How does a small binder grip a surface made mostly of loops, where charged side chains lie among aromatic and other nonpolar ones? It has to cover the greasy patches without stranding charges or backbone groups that would otherwise bond to water. That is the problem posed by this site on the target, designated Suppressor of fused protein (SUFU), and the binder is a nanobody.

Target sequence: MSTPESATVAFPHNWTADLLKTLPMIAPARQFTYPRQIAGEEDTLARGALLLMVRPPAGGSFLATCALGFTDPSVPSGLFPCPNPDELCAVAGGYAYIIDTLQPERSTHIPLKPVVEVLPVPSHHLLVFTGFHTIYAWGANGQAWHTQRLSWEGIRITGIEGDALHGTGWNMLTDQDVPFTVDLRNGQHQGGGFS

Starting nanobody: EVQLVESGGRLVRTGGSLRLSCAASGDIVSKMVMGWFRQAPGKEREVVAEIARIKSITWHADFVKGRFTISRDNAKNTVYLQMNSLKPEDTAVYYCAADIRSPEPGEYDHWGQGTQVTVSS

Every structure and every verdict on binding here comes from computation, not measurement. Residues are numbered sequentially along each chain, not by an antibody convention, and all edits are made in the binder.

## Round 1: positions 32 and 56

How does binding shift, if at all, with valine in place of Met32 and arginine in place of Ser56?

Predicted binding shifts sharply downward, so the starting design stays. Met32 in CDR1 rests against the target's Met172, while Ser56 in CDR2 only grazes the target's Asp72. The variant has no reliable modelled position on the target, and this round cannot separate the two edits.

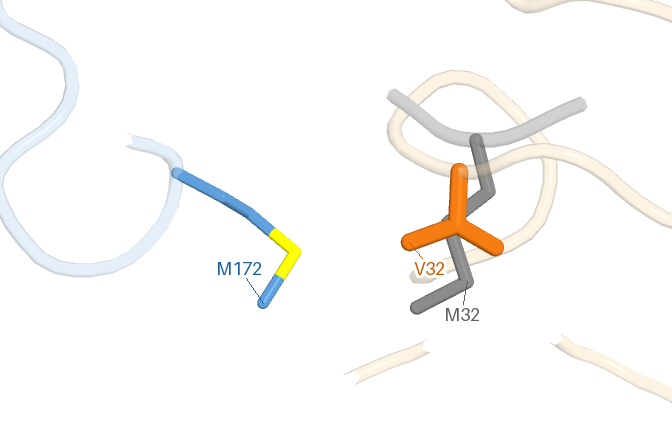
Valine in place of Met32 beside the target's Met172, with the old side chain gray, the new one orange and the target's residue blue. In every panel, a dashed line is a polar contact in that particular model; the text follows the consensus of the predictions, so the two can differ.

## Round 2: positions 53 and 101

Would tyrosine in place of Arg53, with glutamate in place of Arg101, help or hurt the interaction?

They hurt it in the prediction, and neither is kept. Arg53 in CDR2 lies against the target's Trp170 and makes a backbone hydrogen bond to its Glu153, whereas Arg101 in CDR3 has no consistent partner. The variant's contacts are uncertain. Both edits make the binder more negative, which may suit this acidic neighborhood poorly.

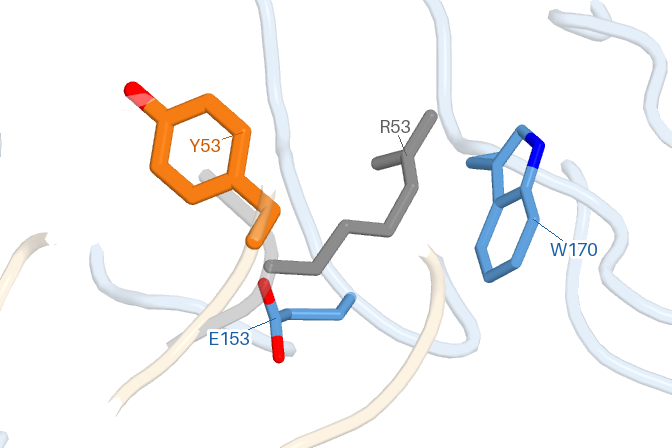
Tyrosine in place of Arg53, laid onto the earlier design's pose, with the target's Glu153 and Trp170.

## Round 3: position 57

Does leucine in place of Ile57 make this a better binder?

No, it is predicted to be a far worse one, and isoleucine stays. Ile57 in CDR2 nestles among the target's Phe70, Asp72, Val75 and Phe132, but with leucine the binder cannot be placed with confidence. The two side chains match in size and differ in where they branch, so this patch probably selects for shape as well as greasiness.

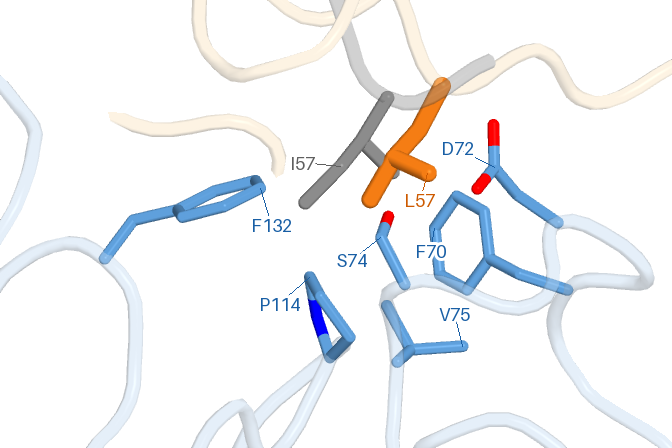
Leucine in place of Ile57 among the target's Phe70, Asp72, Val75 and Phe132.

## Round 4: positions 52 and 101

Which way, if either, does binding move with threonine in place of Ala52 and glycine in place of Arg101?

Computed binding falls steeply, and the pair is dropped. The methyl group of Ala52 in CDR2 meets the target's Phe132, while Arg101 holds no lasting contact. No dependable complex emerges for the variant. Threonine may crowd the aromatic ring, though the glycine could also contribute.

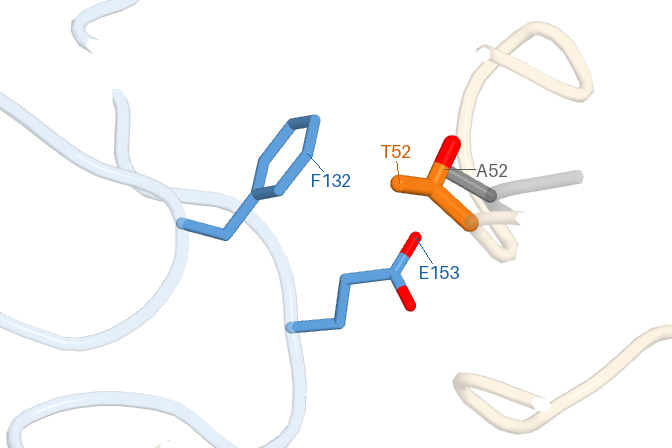
Threonine in place of Ala52 near the target's Phe132 and Glu153.

## Round 5: positions 31 and 53

Would tryptophan in place of Lys31 and lysine in place of Arg53 help or hurt?

They hurt predicted binding badly, so the start remains the best design so far. Lys31 in CDR1 brushes the target's Trp170, the same ring that supports Arg53. A bulky tryptophan might be hard to fit there, but with two edits and no trustworthy new structure, that is only a guess.

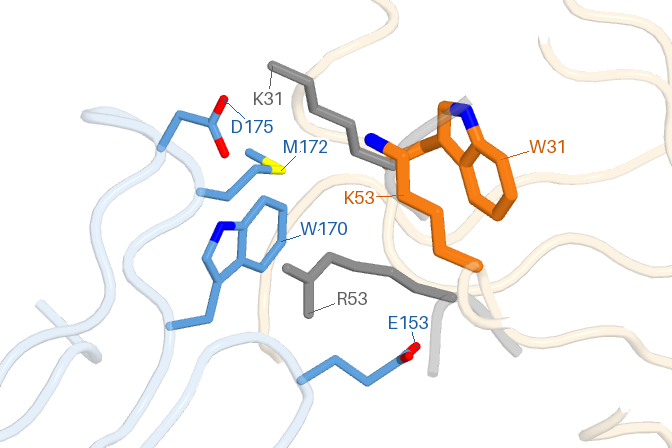
Tryptophan in place of Lys31 and lysine in place of Arg53, laid onto the earlier pose, with the target's Glu153, Trp170, Met172 and Asp175.

## Round 6: position 53

Is the binder any better with glutamine in place of Arg53?

No, it is far worse in the model, and arginine stays. The contacts with the target's Glu153 and Trp170 give way to an uncertain placement. Glutamine offers the same backbone but is shorter and neutral, which suggests that reach or positive charge matters here.

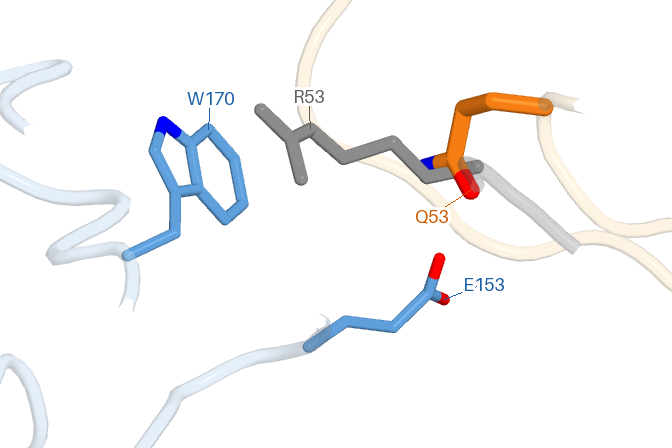
Glutamine in place of Arg53, laid onto the earlier pose, with the target's Glu153 and Trp170.

## Round 7: positions 58 and 104

What happens to binding with glutamine in place of Thr58 and tyrosine in place of Glu104?

It is predicted to drop a long way, and both edits are set aside. Thr58 in CDR2 makes a backbone hydrogen bond to the target's Asp72, and Glu104 in CDR3 has no regular contact. The variant settles into no convincing arrangement, and the old contacts do not explain the loss.

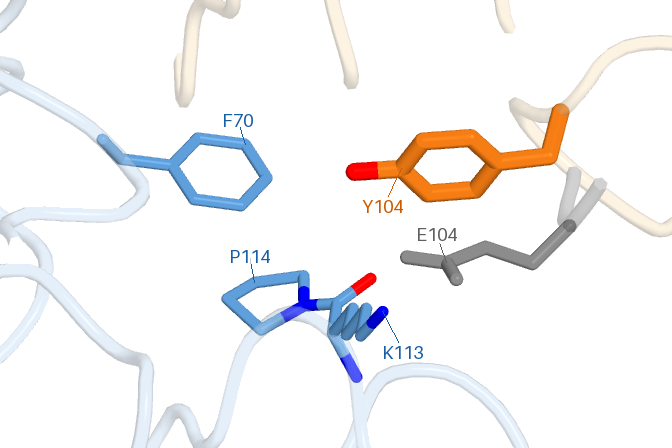
Tyrosine in place of Glu104, laid onto the earlier pose, with the target's Phe70, Lys113 and Pro114.

## Round 8: positions 33 and 100

Would alanine in place of Val33 and glycine in place of Ile100 help or hurt the interaction?

They help greatly in the prediction, making this the best design so far. Position 33 in CDR1 only skims the target's Glu153, before and after. In CDR3, Ile100 lightly touches the target's Trp152 and Met172, and Gly100 is just as loosely engaged with its Arg149 and Trp152.

The gains appear next door: the binder's Asp99 forms a salt bridge with the target's Arg149, and the binder's Arg101 settles against the target's Trp152. Meanwhile, the binder's Ile54 leaves the target's Gly154, and Thr58 loses its hydrogen bond to the target's Asp72. The smaller residues plausibly let CDR3 rearrange, although neither can be credited alone.

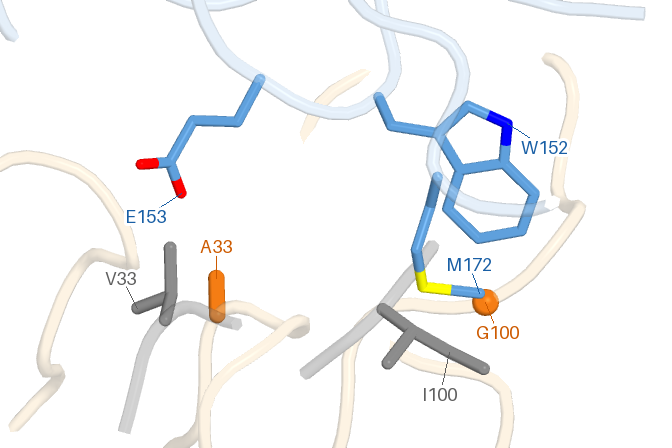
Alanine in place of Val33 and glycine in place of Ile100, with the target's Trp152, Glu153 and Met172.

## Round 9: positions 31 and 52

Do methionine in place of Lys31 and asparagine in place of Ala52 make a better binder?

No, a much worse one is predicted, so the round 8 design stands. In it, Lys31 leans on the target's Met172 and Ala52 on its Phe132; the replacements cannot be located reliably. As in round 4, position 52 becomes larger and more polar, hinting at a tight space, but again a second edit clouds the cause.

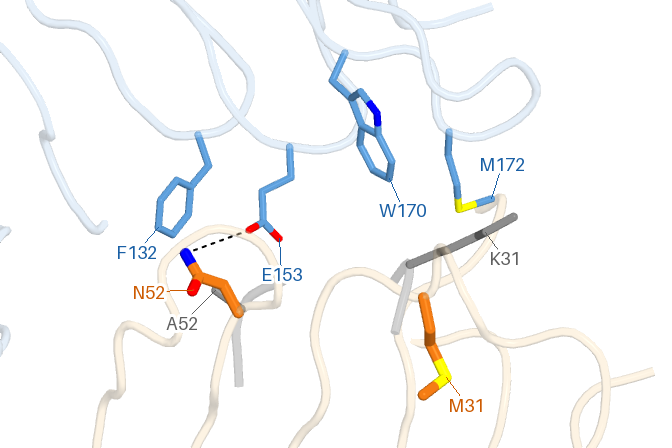
Methionine in place of Lys31 and asparagine in place of Ala52, with the target's Phe132, Glu153, Trp170 and Met172.

## Round 10: positions 59 and 101

How does binding respond to leucine in place of both Trp59 and Arg101?

Modelled binding shifts far downward, and neither leucine is kept. Trp59 in CDR2 presses on the target's Phe70 and hydrogen-bonds to its Tyr95, while Arg101 lies on the target's Trp152. The new contacts are unresolved. Leucine has neither a broad ring nor a side-chain hydrogen-bond donor, so losing the tryptophan is a plausible, unproven cause.

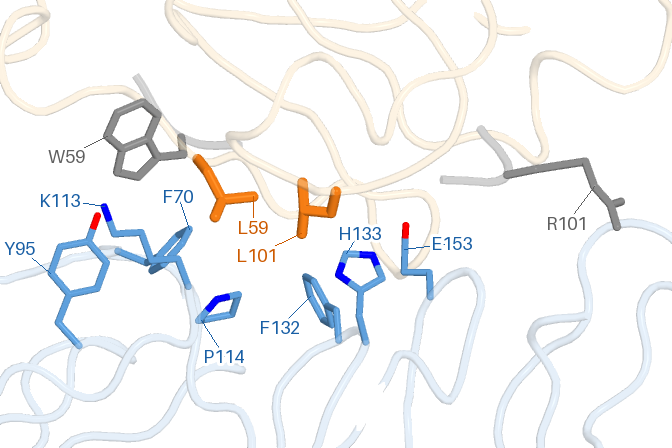
Leucine in place of Trp59 and of Arg101, with target residues including Phe70, Tyr95, Lys113 and Phe132.

## Round 11: position 53

Would leucine in place of Arg53 help or hurt?

It hurts severely by the computed result and is discarded. Arg53 now adds a hydrogen bond to the backbone of the target's Glu153 to its earlier contacts, whereas the leucine variant finds no clear seat. Leucine could in principle cover the target's Trp170, so nonpolar contact alone seems insufficient.

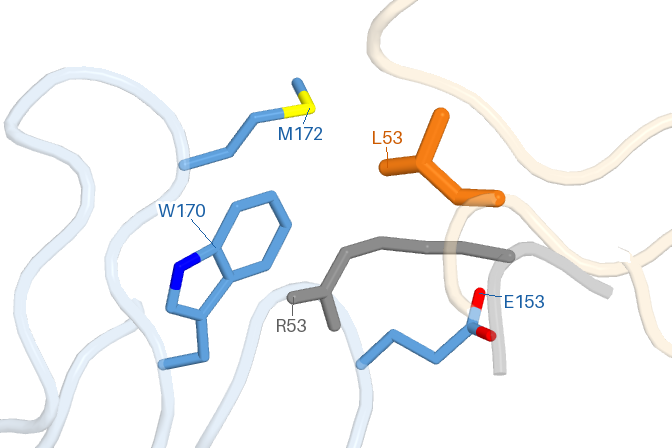
Leucine in place of Arg53 near the target's Glu153, Trp170 and Met172.

## Round 12: position 58

Does proline in place of Thr58 make this a better binder?

Yes, in the prediction it does, and proline is carried forward. Thr58 grazes the target's Phe70, and Pro58 grazes both that residue and Asp72, too small a change to explain the gain. Proline restricts backbone motion, so it may steady the binder's flanking Ile57 and Trp59.

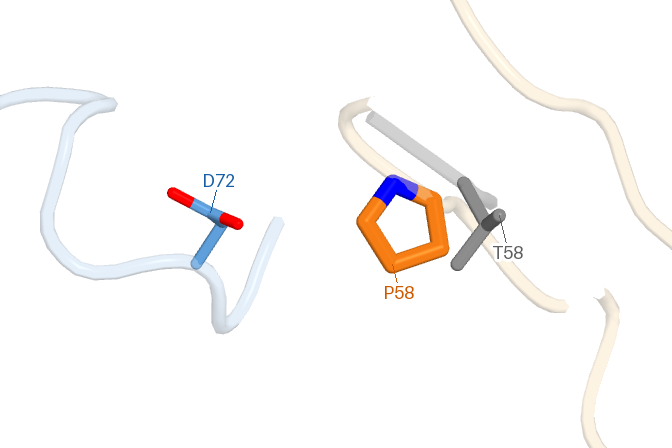
Proline in place of Thr58 beside the target's Asp72.

## Round 13: position 32

How does binding shift, if at all, with valine in place of Met32 on its own?

Predicted binding hardly shifts, and methionine stays. Either side chain rests on the target's Met172, and a new contact between the binder's Lys65 and the target's Asp43 brings no evident benefit. This casts suspicion on the arginine at position 56 in round 1, although the surrounding design has since changed.

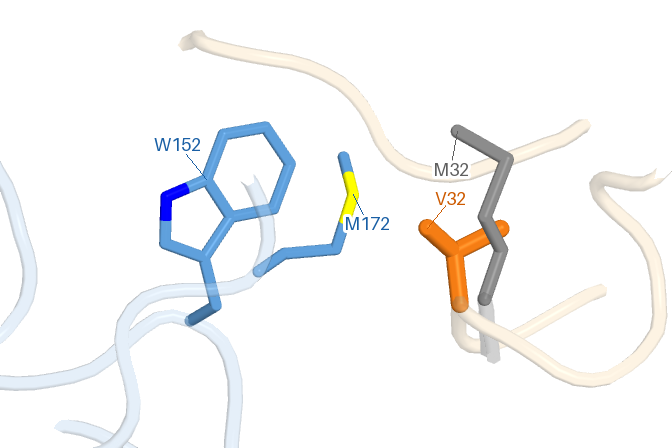
Valine in place of Met32 with the target's Trp152 and Met172.

## Round 14: positions 101 and 104

Would glycine in place of Arg101 and valine in place of Glu104 help or hurt?

They help predicted binding, and both join the best design so far. Arg101 lies against the target's Trp152 and Leu173, whereas glycine merely skims its Arg149, Trp152 and Phe194. Position 104 has only glancing contact with the target's Arg149 either way. Elsewhere, the target's Lys113 gains a salt bridge with the binder's Glu50 and contact with the binder's Trp59. The pair may allow the nanobody to sit differently, but their separate shares are unknown.

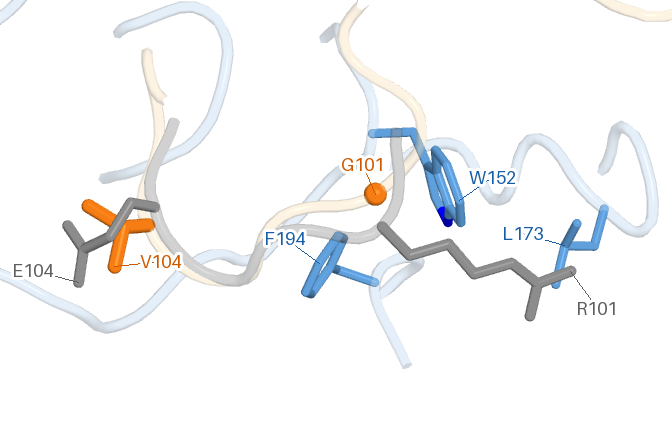
Glycine in place of Arg101 and valine in place of Glu104, with the target's Trp152, Leu173 and Phe194.

## Round 15: position 53

Is the binder better with lysine in place of Arg53 as the only edit?

No, it is predicted to be about the same, so arginine is retained. Lysine keeps the backbone hydrogen bond to the target's Glu153 and the contact with its Trp170, losing only arginine's additional hydrogen bond. Set against glutamine and leucine, this suggests that a long, positive side chain is what counts. It also points to the tryptophan as the likelier problem in round 5, allowing for the different background.

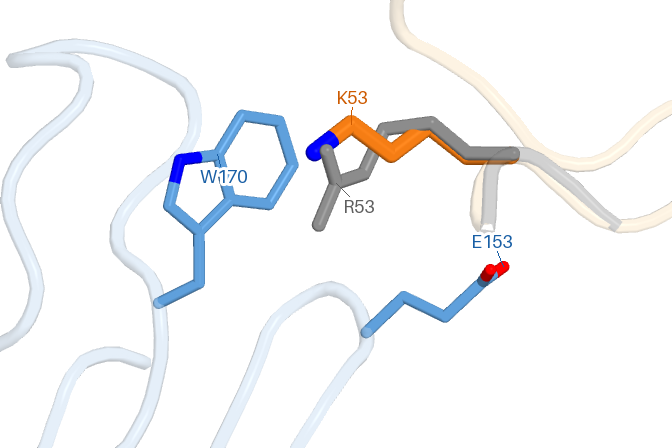
Lysine in place of Arg53 with the target's Glu153 and Trp170.

## What the target asks of a binder

The best design overall comes from round 14 and is predicted to bind far better than the start, with a confidently modelled interface. It carries Ala33, Pro58, Gly100, Gly101 and Val104.

Final nanobody: EVQLVESGGRLVRTGGSLRLSCAASGDIVSKMAMGWFRQAPGKEREVVAEIARIKSIPWHADFVKGRFTISRDNAKNTVYLQMNSLKPEDTAVYYCAADGGSPVPGEYDHWGQGTQVTVSS

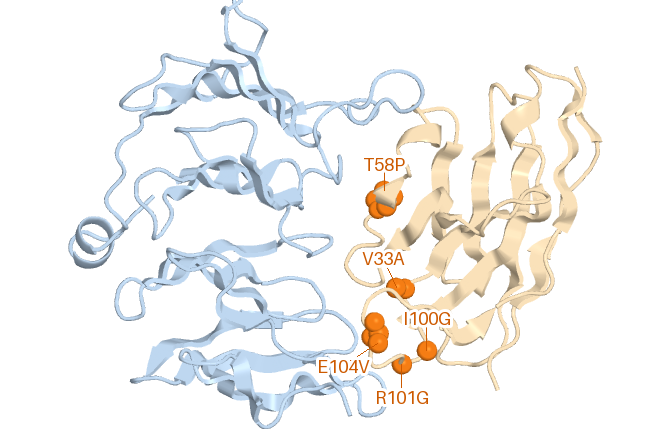
The whole final complex, with the target pale blue, the binder pale orange and the side chains that differ from the start as orange spheres.

The predictions favor an interface built on CDR2. That means a small Ala52 against the target's Phe132, Ile54 against its Phe132 and Glu153, and arginine or lysine at position 53 beside its Glu153 and Trp170. Ile57 and Trp59 cover the target's Phe70, with proline preferred between them. In CDR1, either methionine or valine at position 32 serves against the target's Met172.

Around this core, the model pairs the binder's Glu50, Asp62 and Asp99 with the target's Lys113, Arg47 and Arg149, respectively, though no round varies those acids. It also favors alanine at 33 with glycine at 100, and glycine at 101 with valine at 104, apparently because they let other residues engage.

The predictions argue against neutral residues at binder position 53 and against even leucine at 57. On the weaker evidence of paired edits, they also discourage enlarging Ala52, putting tryptophan at 31 or arginine at 56, and giving up the ring of Trp59.